# Reading an antibody interface on ribonuclease P protein

The starting design is an antibody Fv, with a heavy chain (HC) and a light chain (LC), modelled against the protein component of bacterial ribonuclease P. Every structure and binding effect here is inferred by computation rather than observed.

Target sequence: MSEDYQGFRRLRKSWEYKRVKLMGCKYSTPHFVLLVADNVVDMSRLGVTVSRRVGNAVERNKVKRIIREFFRLNREKILDPLDYSVIARRGSAQLLSSEINLELKSLFLKTAINK

Starting design: VH: QVQLQESGPGLVKPSETLSLTCSVSGASMSNTLDIWIRQPAGKGLEWIGRFNNDGNAVYNPSLRSRVTMSVDTSKNQFSLKLTSVTAADTAVYYCARTDLEGFPAGAIDYWGQGTLVTVSS VL: DIQMTQSPATLSASVGDRVSITCRASQSIYYGLAWYQQKPGKAPKLLIYKASNLESGVPSRFSGSGSGSEFTLTISSLQPDDFAIYYCQQYYPNYATFGQGTKVEIK

The predicted pose of the binder on its target:
């Protein structure tokens, strides 16, 4: 097993993304949507979607990388083994990394308030 | 406190349509799964269908051809219709809910008190 | 379809007994199982979700275990309030089905 994504596996198949959409709790900021669903495996999994409306391939990959790094660095604060799907929207590539991180933090604050 | 209450006719004639409404109080209508379950007298629980958070429904395959569910968010209500009923559809009908913000893995954490629907001529 | 088989169908026990109810799935459902208690004339009440997580307000004498295709609900010291019918329910990944129920009654 690769050591990539320690503590977080990727959502890989279309049905896994679909399940999180159907069963997931939805939280939003101006540039991101977070879907969080409980799962029946004992591990956290992450899916990242960046639409073509966000930018070119370089810009989209940058946004994906910032989102994945946020999850990696905040792994200890994400205590429950849940499925996470992050969808970036138009305008997210124009944000500073600090602005992206603030919006992502606010999404997770919304999940913690309900606990 | 979240409360669910079933309402509708307690007696339905064979071949007609069974219609029930669940009224929800004390809760948001977002980030929930809305569910109908039935139980014939002295028998087990049968899942009928679920209205998912994306606005689509999933039905028990054995009932799918006769079942329709809907949600009216402006009234905090969701509804069940079951067409072409027979005596076999006589049961207590429960409306129920999963609050996704509690992350209960698809388990059903809120139940109405149930309403008996009898199919008889 | 995933079939859920409970055993035993009826369990006779005394107050203070340790009792266990088994639920078997026809295929692996990982941890996707819940347990419910139902008393006569009442709606079911959620006891346990995700095989072993105790719902808020449920007494600690209730516990769940298992994964994959075999699951157990245990009541460590049976109380008078625990005489009821117990149902397991699978919810992985899209459909829900219930076991046929286990009646726990006084010996």

Antibody residues carry HC or LC and are numbered sequentially along each chain; unprefixed residues belong to the target.

The HC loops cover helical Leu22 and Met23 and the strand bearing Cys25 and Lys26, while CDR-H3 reaches across to Asp38. The LC meets the loop from Asp38 to Val41, where LC Lys50 forms a salt bridge with Asp38 and tyrosines gather around Val40. This design is the current lead until a variant beats it.

## 1. HC E101Y

Problem: If HC E101Y were adopted, would it be worth keeping?

Solution: No, predicted binding declines sharply. HC Glu101, in CDR-H3, lies against Cys25 and hydrogen-bonds to Asn114. With tyrosine there, no reliable pose emerges. The bulky ring may fit poorly where a flexible chain sat, so glutamate stays.

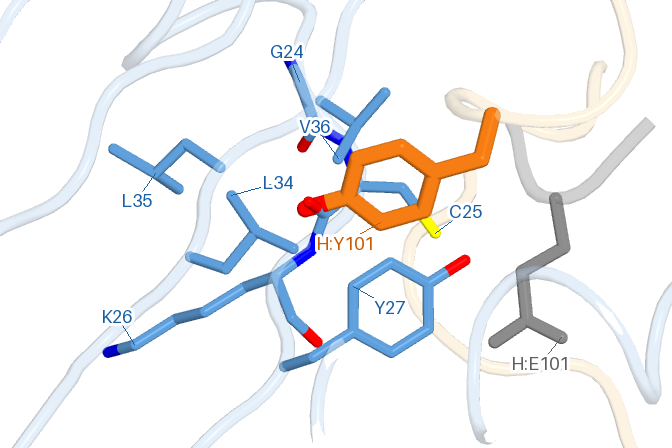
HC E101Y is laid onto the earlier pose near Cys25 and Lys26, with the old side chain gray, the new one orange and target residues blue. In every panel, a dashed line is a polar contact in that particular model; the discussion ignores those that don't recur across predictions.

## 2. HC F103L, LC Y31V and LC P93K

Problem: Do HC F103L, LC Y31V and LC P93K bring about stronger binding?

Solution: No, predicted binding weakens greatly. HC Phe103 nestles among Cys25, Val36, Asp38, Leu82 and Lys115. LC Tyr31 rests on Val40 and pairs with its backbone, while LC Pro93 grazes Arg19. The variant cannot be placed with confidence. Lost aromatic surface or a loosened CDR-L3 could be responsible, but the edits cannot be separated, and none is kept.

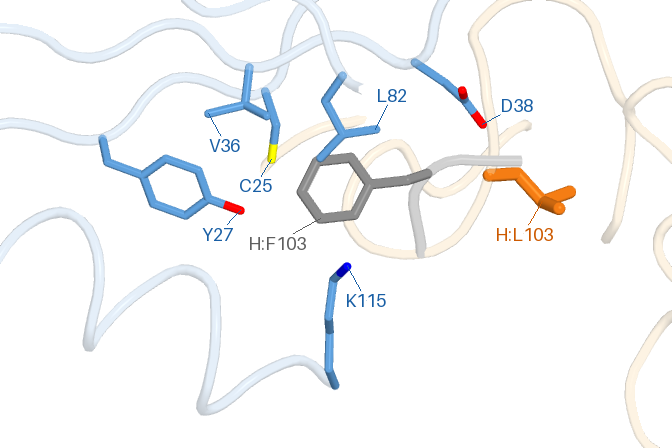
HC F103L is overlaid on the earlier pose near Cys25, Val36 and Leu82.

## 3. HC F103D and LC Y92M

Problem: Would HC F103D with LC Y92M likely compromise the hold on the target?

Solution: Yes, severely, according to the prediction, which finds no dependable pose. Aspartate would bring negative charge beside Asp38 and greasy Val36 and Leu82, while methionine removes the LC Tyr92 ring from Val40. Either might hurt, and both are dropped.

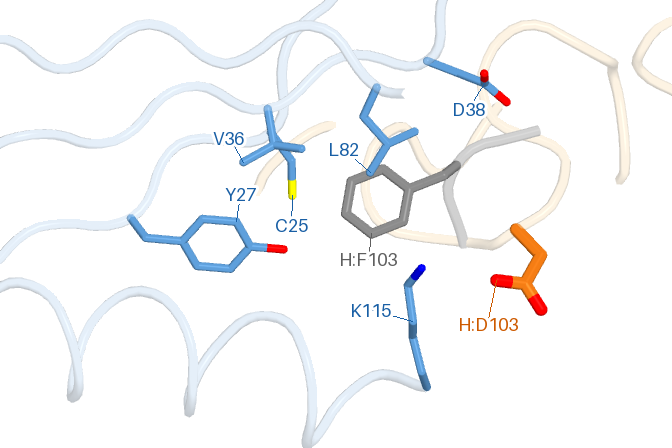
HC F103D is overlaid on the earlier pose near Val36, Asp38 and Leu82.

## 4. LC N94L

Problem: Is binding enhanced by LC N94L?

Solution: Yes, predicted binding is enhanced. LC Asn94, in CDR-L3, has no lasting contact, whereas leucine settles against helical Lys18 and Arg19. These residues have charged tips but long hydrocarbon stems, which plausibly suit leucine.

CDR-H2 adjusts too: HC Asn52 now hydrogen-bonds to the backbone of Lys21 and Leu22, while HC Asn53 releases Leu22 and Gly24. This variant becomes the current lead.

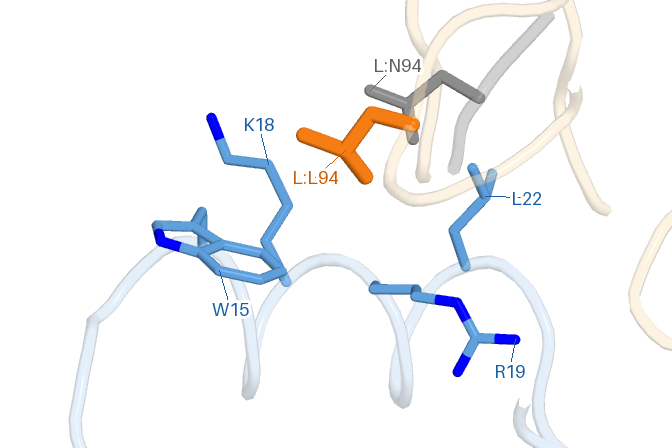
LC N94L is shown with Trp15, Lys18, Arg19 and Leu22.

## 5. LC P93G

Problem: How would LC P93G change the interaction?

Solution: It is predicted to weaken it greatly. In the current lead, LC Pro93 leans on Trp15 and its backbone hydrogen-bonds to Arg19. Glycine keeps neither contact, and HC Asn52 also loses its bonds to the helix. Removing the ring probably costs both packing surface and loop rigidity, so proline stays.

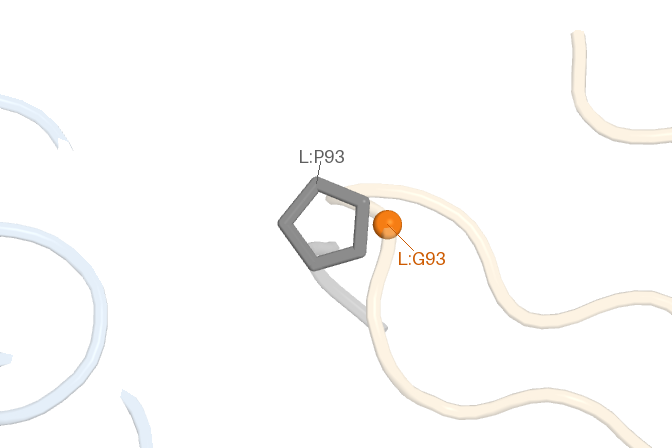
LC P93G is shown with the old binder laid onto the new pose, with no target residue close enough to draw.

## 6. HC P104R and LC N53K

Problem: If you tried HC P104R with LC N53K, what would you anticipate?

Solution: An improvement in predicted binding, which the contacts do not explain. Proline and arginine alike only brush Asp38 from HC position 104, and LC position 53, in CDR-L2, makes no stable contact before or after. Added positive charge might help near Asp38, but that is conjecture. Both edits enter the current lead.

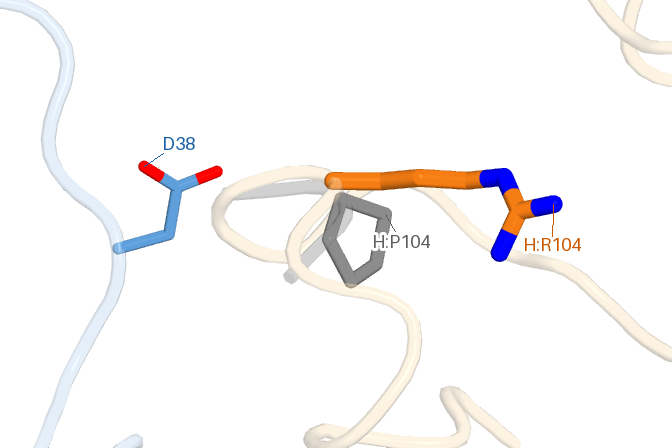
HC P104R is shown beside Asp38.

## 7. HC D54Q and HC N56Y

Problem: Would HC D54Q and HC N56Y be worth adopting?

Solution: Not especially; predicted binding barely changes. In CDR-H2, the HC Asp54 salt bridge to Lys26 gives way to a hydrogen bond and packing from glutamine. Tyrosine at HC position 56 touches Lys21 and Leu22, as asparagine does, while HC Leu33 loses Met23. These exchanges may roughly cancel, and the current lead stands.

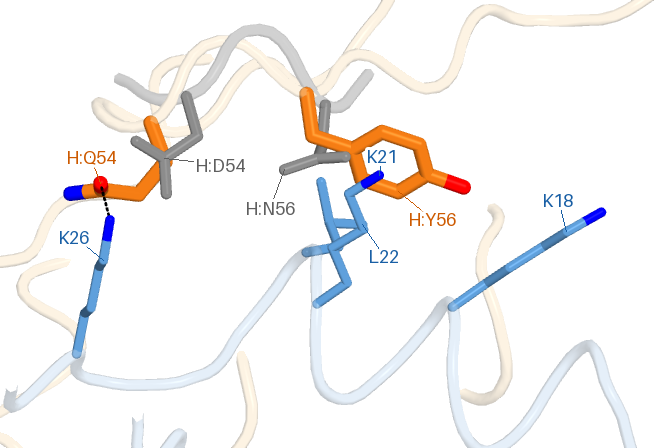
HC N56Y and HC D54Q are shown with Lys21, Leu22 and Lys26.

## 8. HC E101R

Problem: Does HC E101R bring about stronger binding?

Solution: No; predicted binding about matches the current lead. HC Glu101 now rests on Cys25 without its earlier bond to Asn114, and arginine merely skims Cys25. Charge seems to matter little here, so the earlier trouble with tyrosine may reflect shape, although that variant had a different background. The edit is not kept.

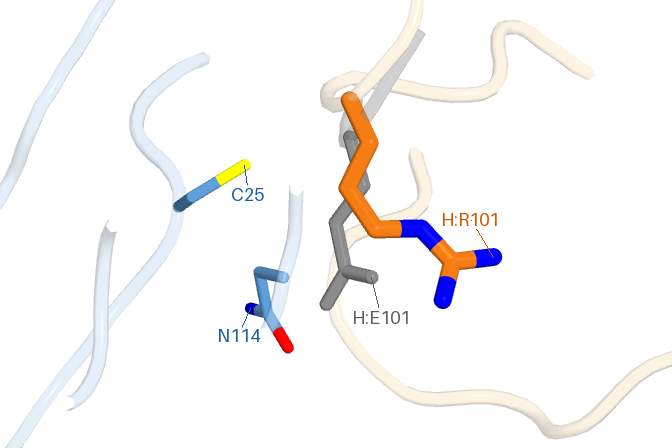
HC E101R is shown near Cys25 and Asn114.

## 9. HC L100K, HC F103N and LC A96I

Problem: Would HC L100K, HC F103N and LC A96I likely compromise the hold?

Solution: Unlikely; the hold is predicted to tighten. HC Lys100 preserves leucine's packing on Met23 and adds hydrogen bonds to the backbone of Leu22 and Gly24. Lysine suits such a helix end, where carbonyl oxygens are often exposed.

HC Asn103 gives up the packing on Val36, Asp38 and Leu82, so phenylalanine is dispensable in this combination. LC position 96 stays off the target. Elsewhere, the HC Arg104 backbone bonds to Asp38, while bonds to Lys26 disappear. Lysine is an appealing explanation, but it is never tested alone. All three edits join the current lead.

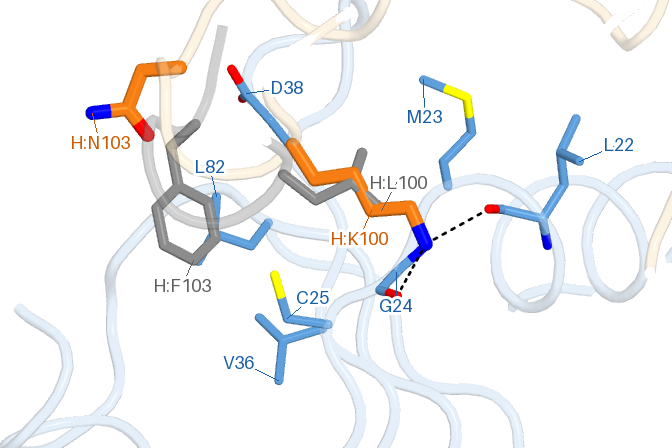
HC L100K and HC F103N are shown with Leu22, Met23, Gly24, Val36 and Asp38.

## 10. HC G55Y

Problem: Is binding enhanced by HC G55Y?

Solution: No, predicted binding is diminished. Neither residue engages the target from this CDR-H2 position, and LC Tyr30 and LC Tyr92 actually gain contacts, so the interface offers no clear reason. Glycine may permit a turn that tyrosine strains, and it stays.

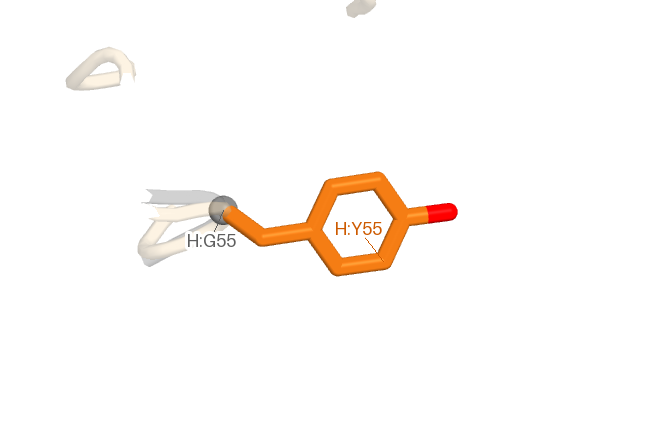
HC G55Y is shown with no target residue near enough to draw.

## 11. HC N52H, HC A105G and HC D109E

Problem: How would HC N52H, HC A105G and HC D109E change the interaction?

Solution: They are predicted to weaken it. The pose shifts, and HC His52 touches Leu22 without asparagine's bonds to the helix backbone. HC Asn53 takes up such bonds, but HC Lys100 loses its bond to Leu22.

HC Gly105 retains the backbone bond to Asp38 but lacks alanine's packing on Asp38 and Asn39. HC position 109 contacts nothing steadily in either form. The blame cannot be divided, and the set is discarded.

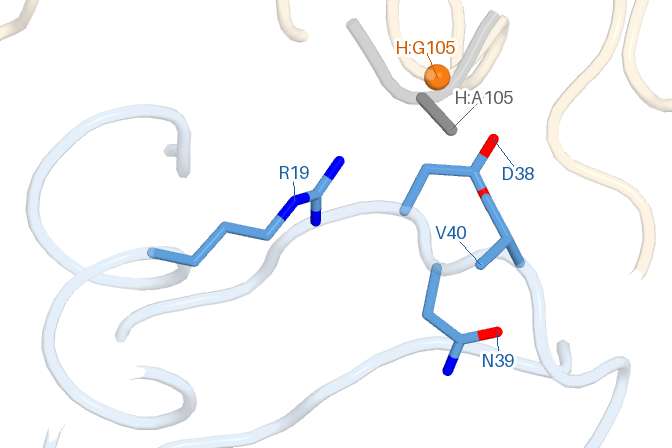
HC A105G is shown with Arg19, Asp38, Asn39 and Val40.

## 12. HC N52H and HC N53G

Problem: If you tried HC N52H with HC N53G, what would you anticipate?

Solution: A decline in predicted binding. HC His52 bonds to the Leu22 backbone and lies against Leu22 and Met23, but the bond to Lys21 is gone, as is the link from HC Lys100 to Leu22. HC position 53 has no firm contact either way. Histidine may be too large for this network, though glycine could also loosen the loop. Neither is kept.

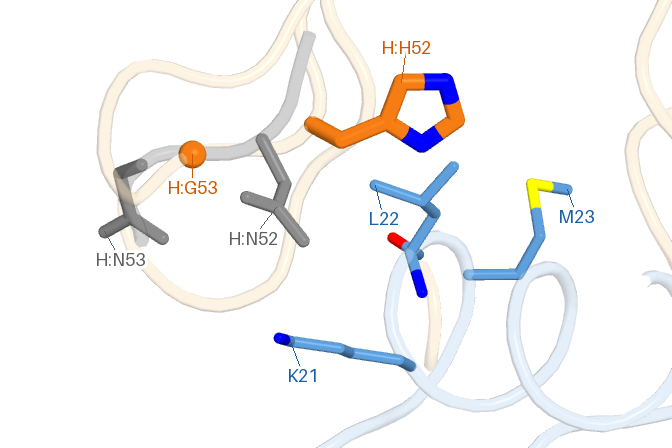
HC N52H and HC N53G are shown with Lys21, Leu22 and Met23.

## 13. HC E101R and LC Y91D

Problem: If HC E101R and LC Y91D were adopted, would they be worth keeping?

Solution: Not especially; predicted binding hardly moves. HC position 101 remains at the fringe, near Cys25. LC Asp91 trades tyrosine's packing on Val40 for a salt bridge with Arg19, while HC Ala105 loses its packing on Asp38 and Asn39. The new bridge may only repay those losses. The current lead stands.

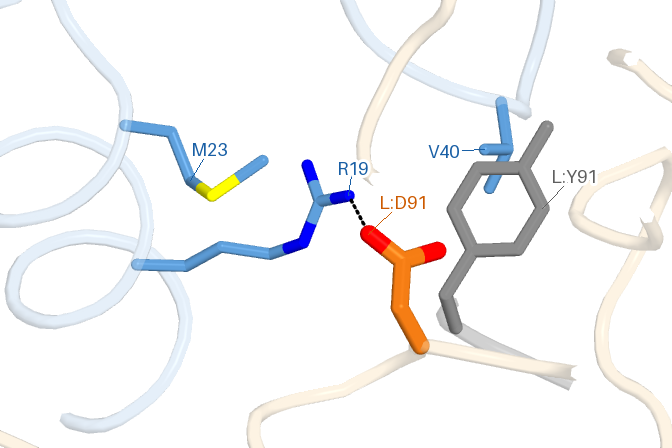
LC Y91D is shown with Arg19, Met23 and Val40.

## 14. HC N52D and LC Y92R

Problem: Do HC N52D and LC Y92R bring about stronger binding?

Solution: No, predicted binding weakens greatly. The antibody adopts a different pose, with HC Asp52 bonded to Tyr27 and LC Arg92 paired with Asp42. Aspartate normally cannot donate hydrogen bonds to backbone carbonyls as asparagine can, and arginine abandons tyrosine's seat on Trp15 and Val40. Either could unsettle the original pose, so both are rejected.

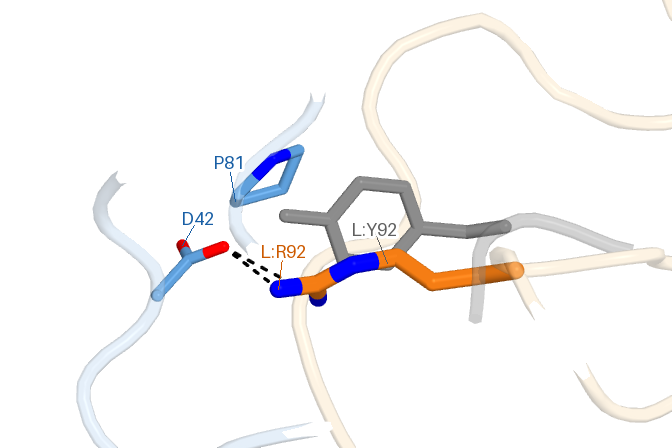
LC Y92R is shown near Asp42 and Pro81, with the old binder laid onto the new pose.

## 15. HC N52H and HC A105G

Problem: Would HC N52H with HC A105G likely compromise the hold?

Solution: Yes, the predicted hold loosens. As in variant 11, histidine forfeits the bonds to the Lys21 and Leu22 backbone, and glycine forfeits packing on Asp38 and Asn39. The decline therefore does not require HC D109E. Histidine is the recurring suspect, but it never appears alone. The pair is set aside.

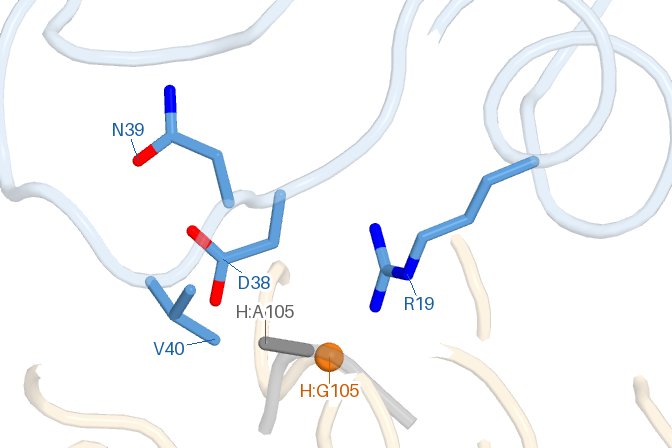
HC A105G is shown near Asp38, Asn39 and Val40.

## 16. HC D54W, LC Y31S and LC P93N

Problem: Is binding enhanced by HC D54W, LC Y31S and LC P93N?

Solution: No, predicted binding is diminished. Where HC Asp54 just reaches Lys26, tryptophan spreads over Gly24, Cys25, Lys26 and Leu35. LC Ser31 keeps the backbone bond to Val40 but loses the packing, and LC Tyr92 leaves Val40 too. LC Asn93 still touches Trp15, as proline does. Losses around Val40 may outweigh the new surface, and none of the edits is kept.

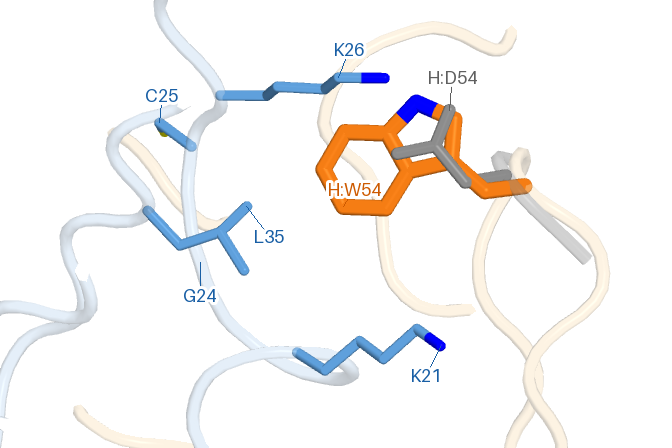
HC D54W is shown with Gly24, Cys25, Lys26 and Leu35.

## 17. HC G106R, LC Y31P and LC Y92I

Problem: How would HC G106R, LC Y31P and LC Y92I change the interaction?

Solution: They are predicted to weaken it drastically, leaving no trustworthy pose. Arginine may crowd the spot where HC Gly106 skirts Met23. Proline lacks the backbone NH that LC Tyr31 may use to bond with Val40, and isoleucine removes the LC Tyr92 ring from Trp15 and Val40. Any of these could matter, and the current lead stands.

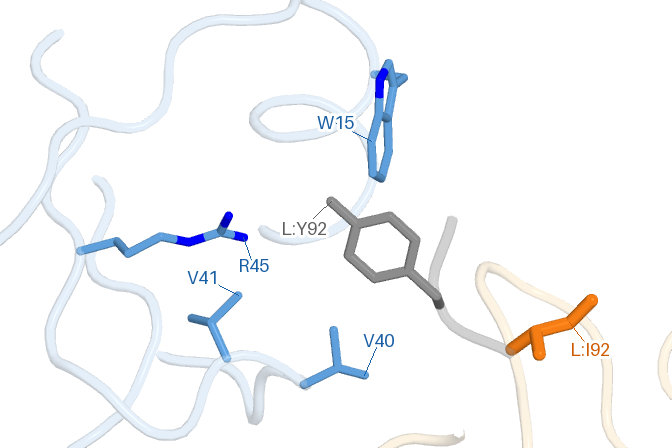
LC Y92I is shown with Trp15, Val40, Val41 and Arg45.

## What this target wants

The best design is variant 9, carrying HC L100K, F103N and P104R with LC N53K, N94L and A96I. Its predicted binding is far better than that of the start, and its interface is modelled with confidence.

Final design: VH: QVQLQESGPGLVKPSETLSLTCSVSGASMSNTLDIWIRQPAGKGLEWIGRFNNDGNAVYNPSLRSRVTMSVDTSKNQFSLKLTSVTAADTAVYYCARTDKEGNRAGAIDYWGQGTLVTVSS VL: DIQMTQSPATLSASVGDRVSITCRASQSIYYGLAWYQQKPGKAPKLLIYKASKLESGVPSRFSGSGSGSEFTLTISSLQPDDFAIYYCQQYYPLYITFGQGTKVEIK

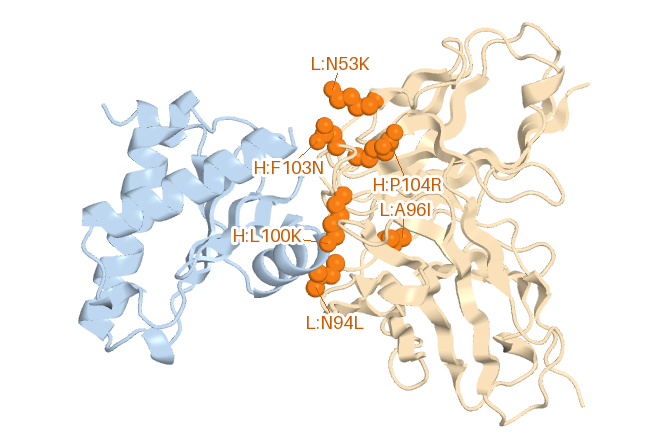
The final complex has the target in pale blue, the binder in pale orange and side chains that differ from the start as orange spheres.

Along the helix, the predictions favor nonpolar packing: LC Leu94 on Trp15, Lys18 and Arg19, LC Pro93 on Trp15, and HC Leu33 on Leu22 and Met23. At the helix end, they favor hydrogen-bond donors aimed at the backbone, as supplied by compact HC Asn52 and long HC Lys100.

At the loop, they favor LC Lys50 opposite Asp38, a small HC Ala105 against Asp38 and Asn39, and aromatic LC Tyr31 and LC Tyr92 around Val40. Support for these rests on modelled contacts and combined edits rather than isolated ones.

The predictions argue against glycine at LC position 93 and tyrosine at HC positions 55 and 101. Less directly, they discourage replacing HC Asn52, LC Tyr31 or LC Tyr92. They do not reliably reward a new salt bridge or a larger side chain that comes with the loss of existing contacts.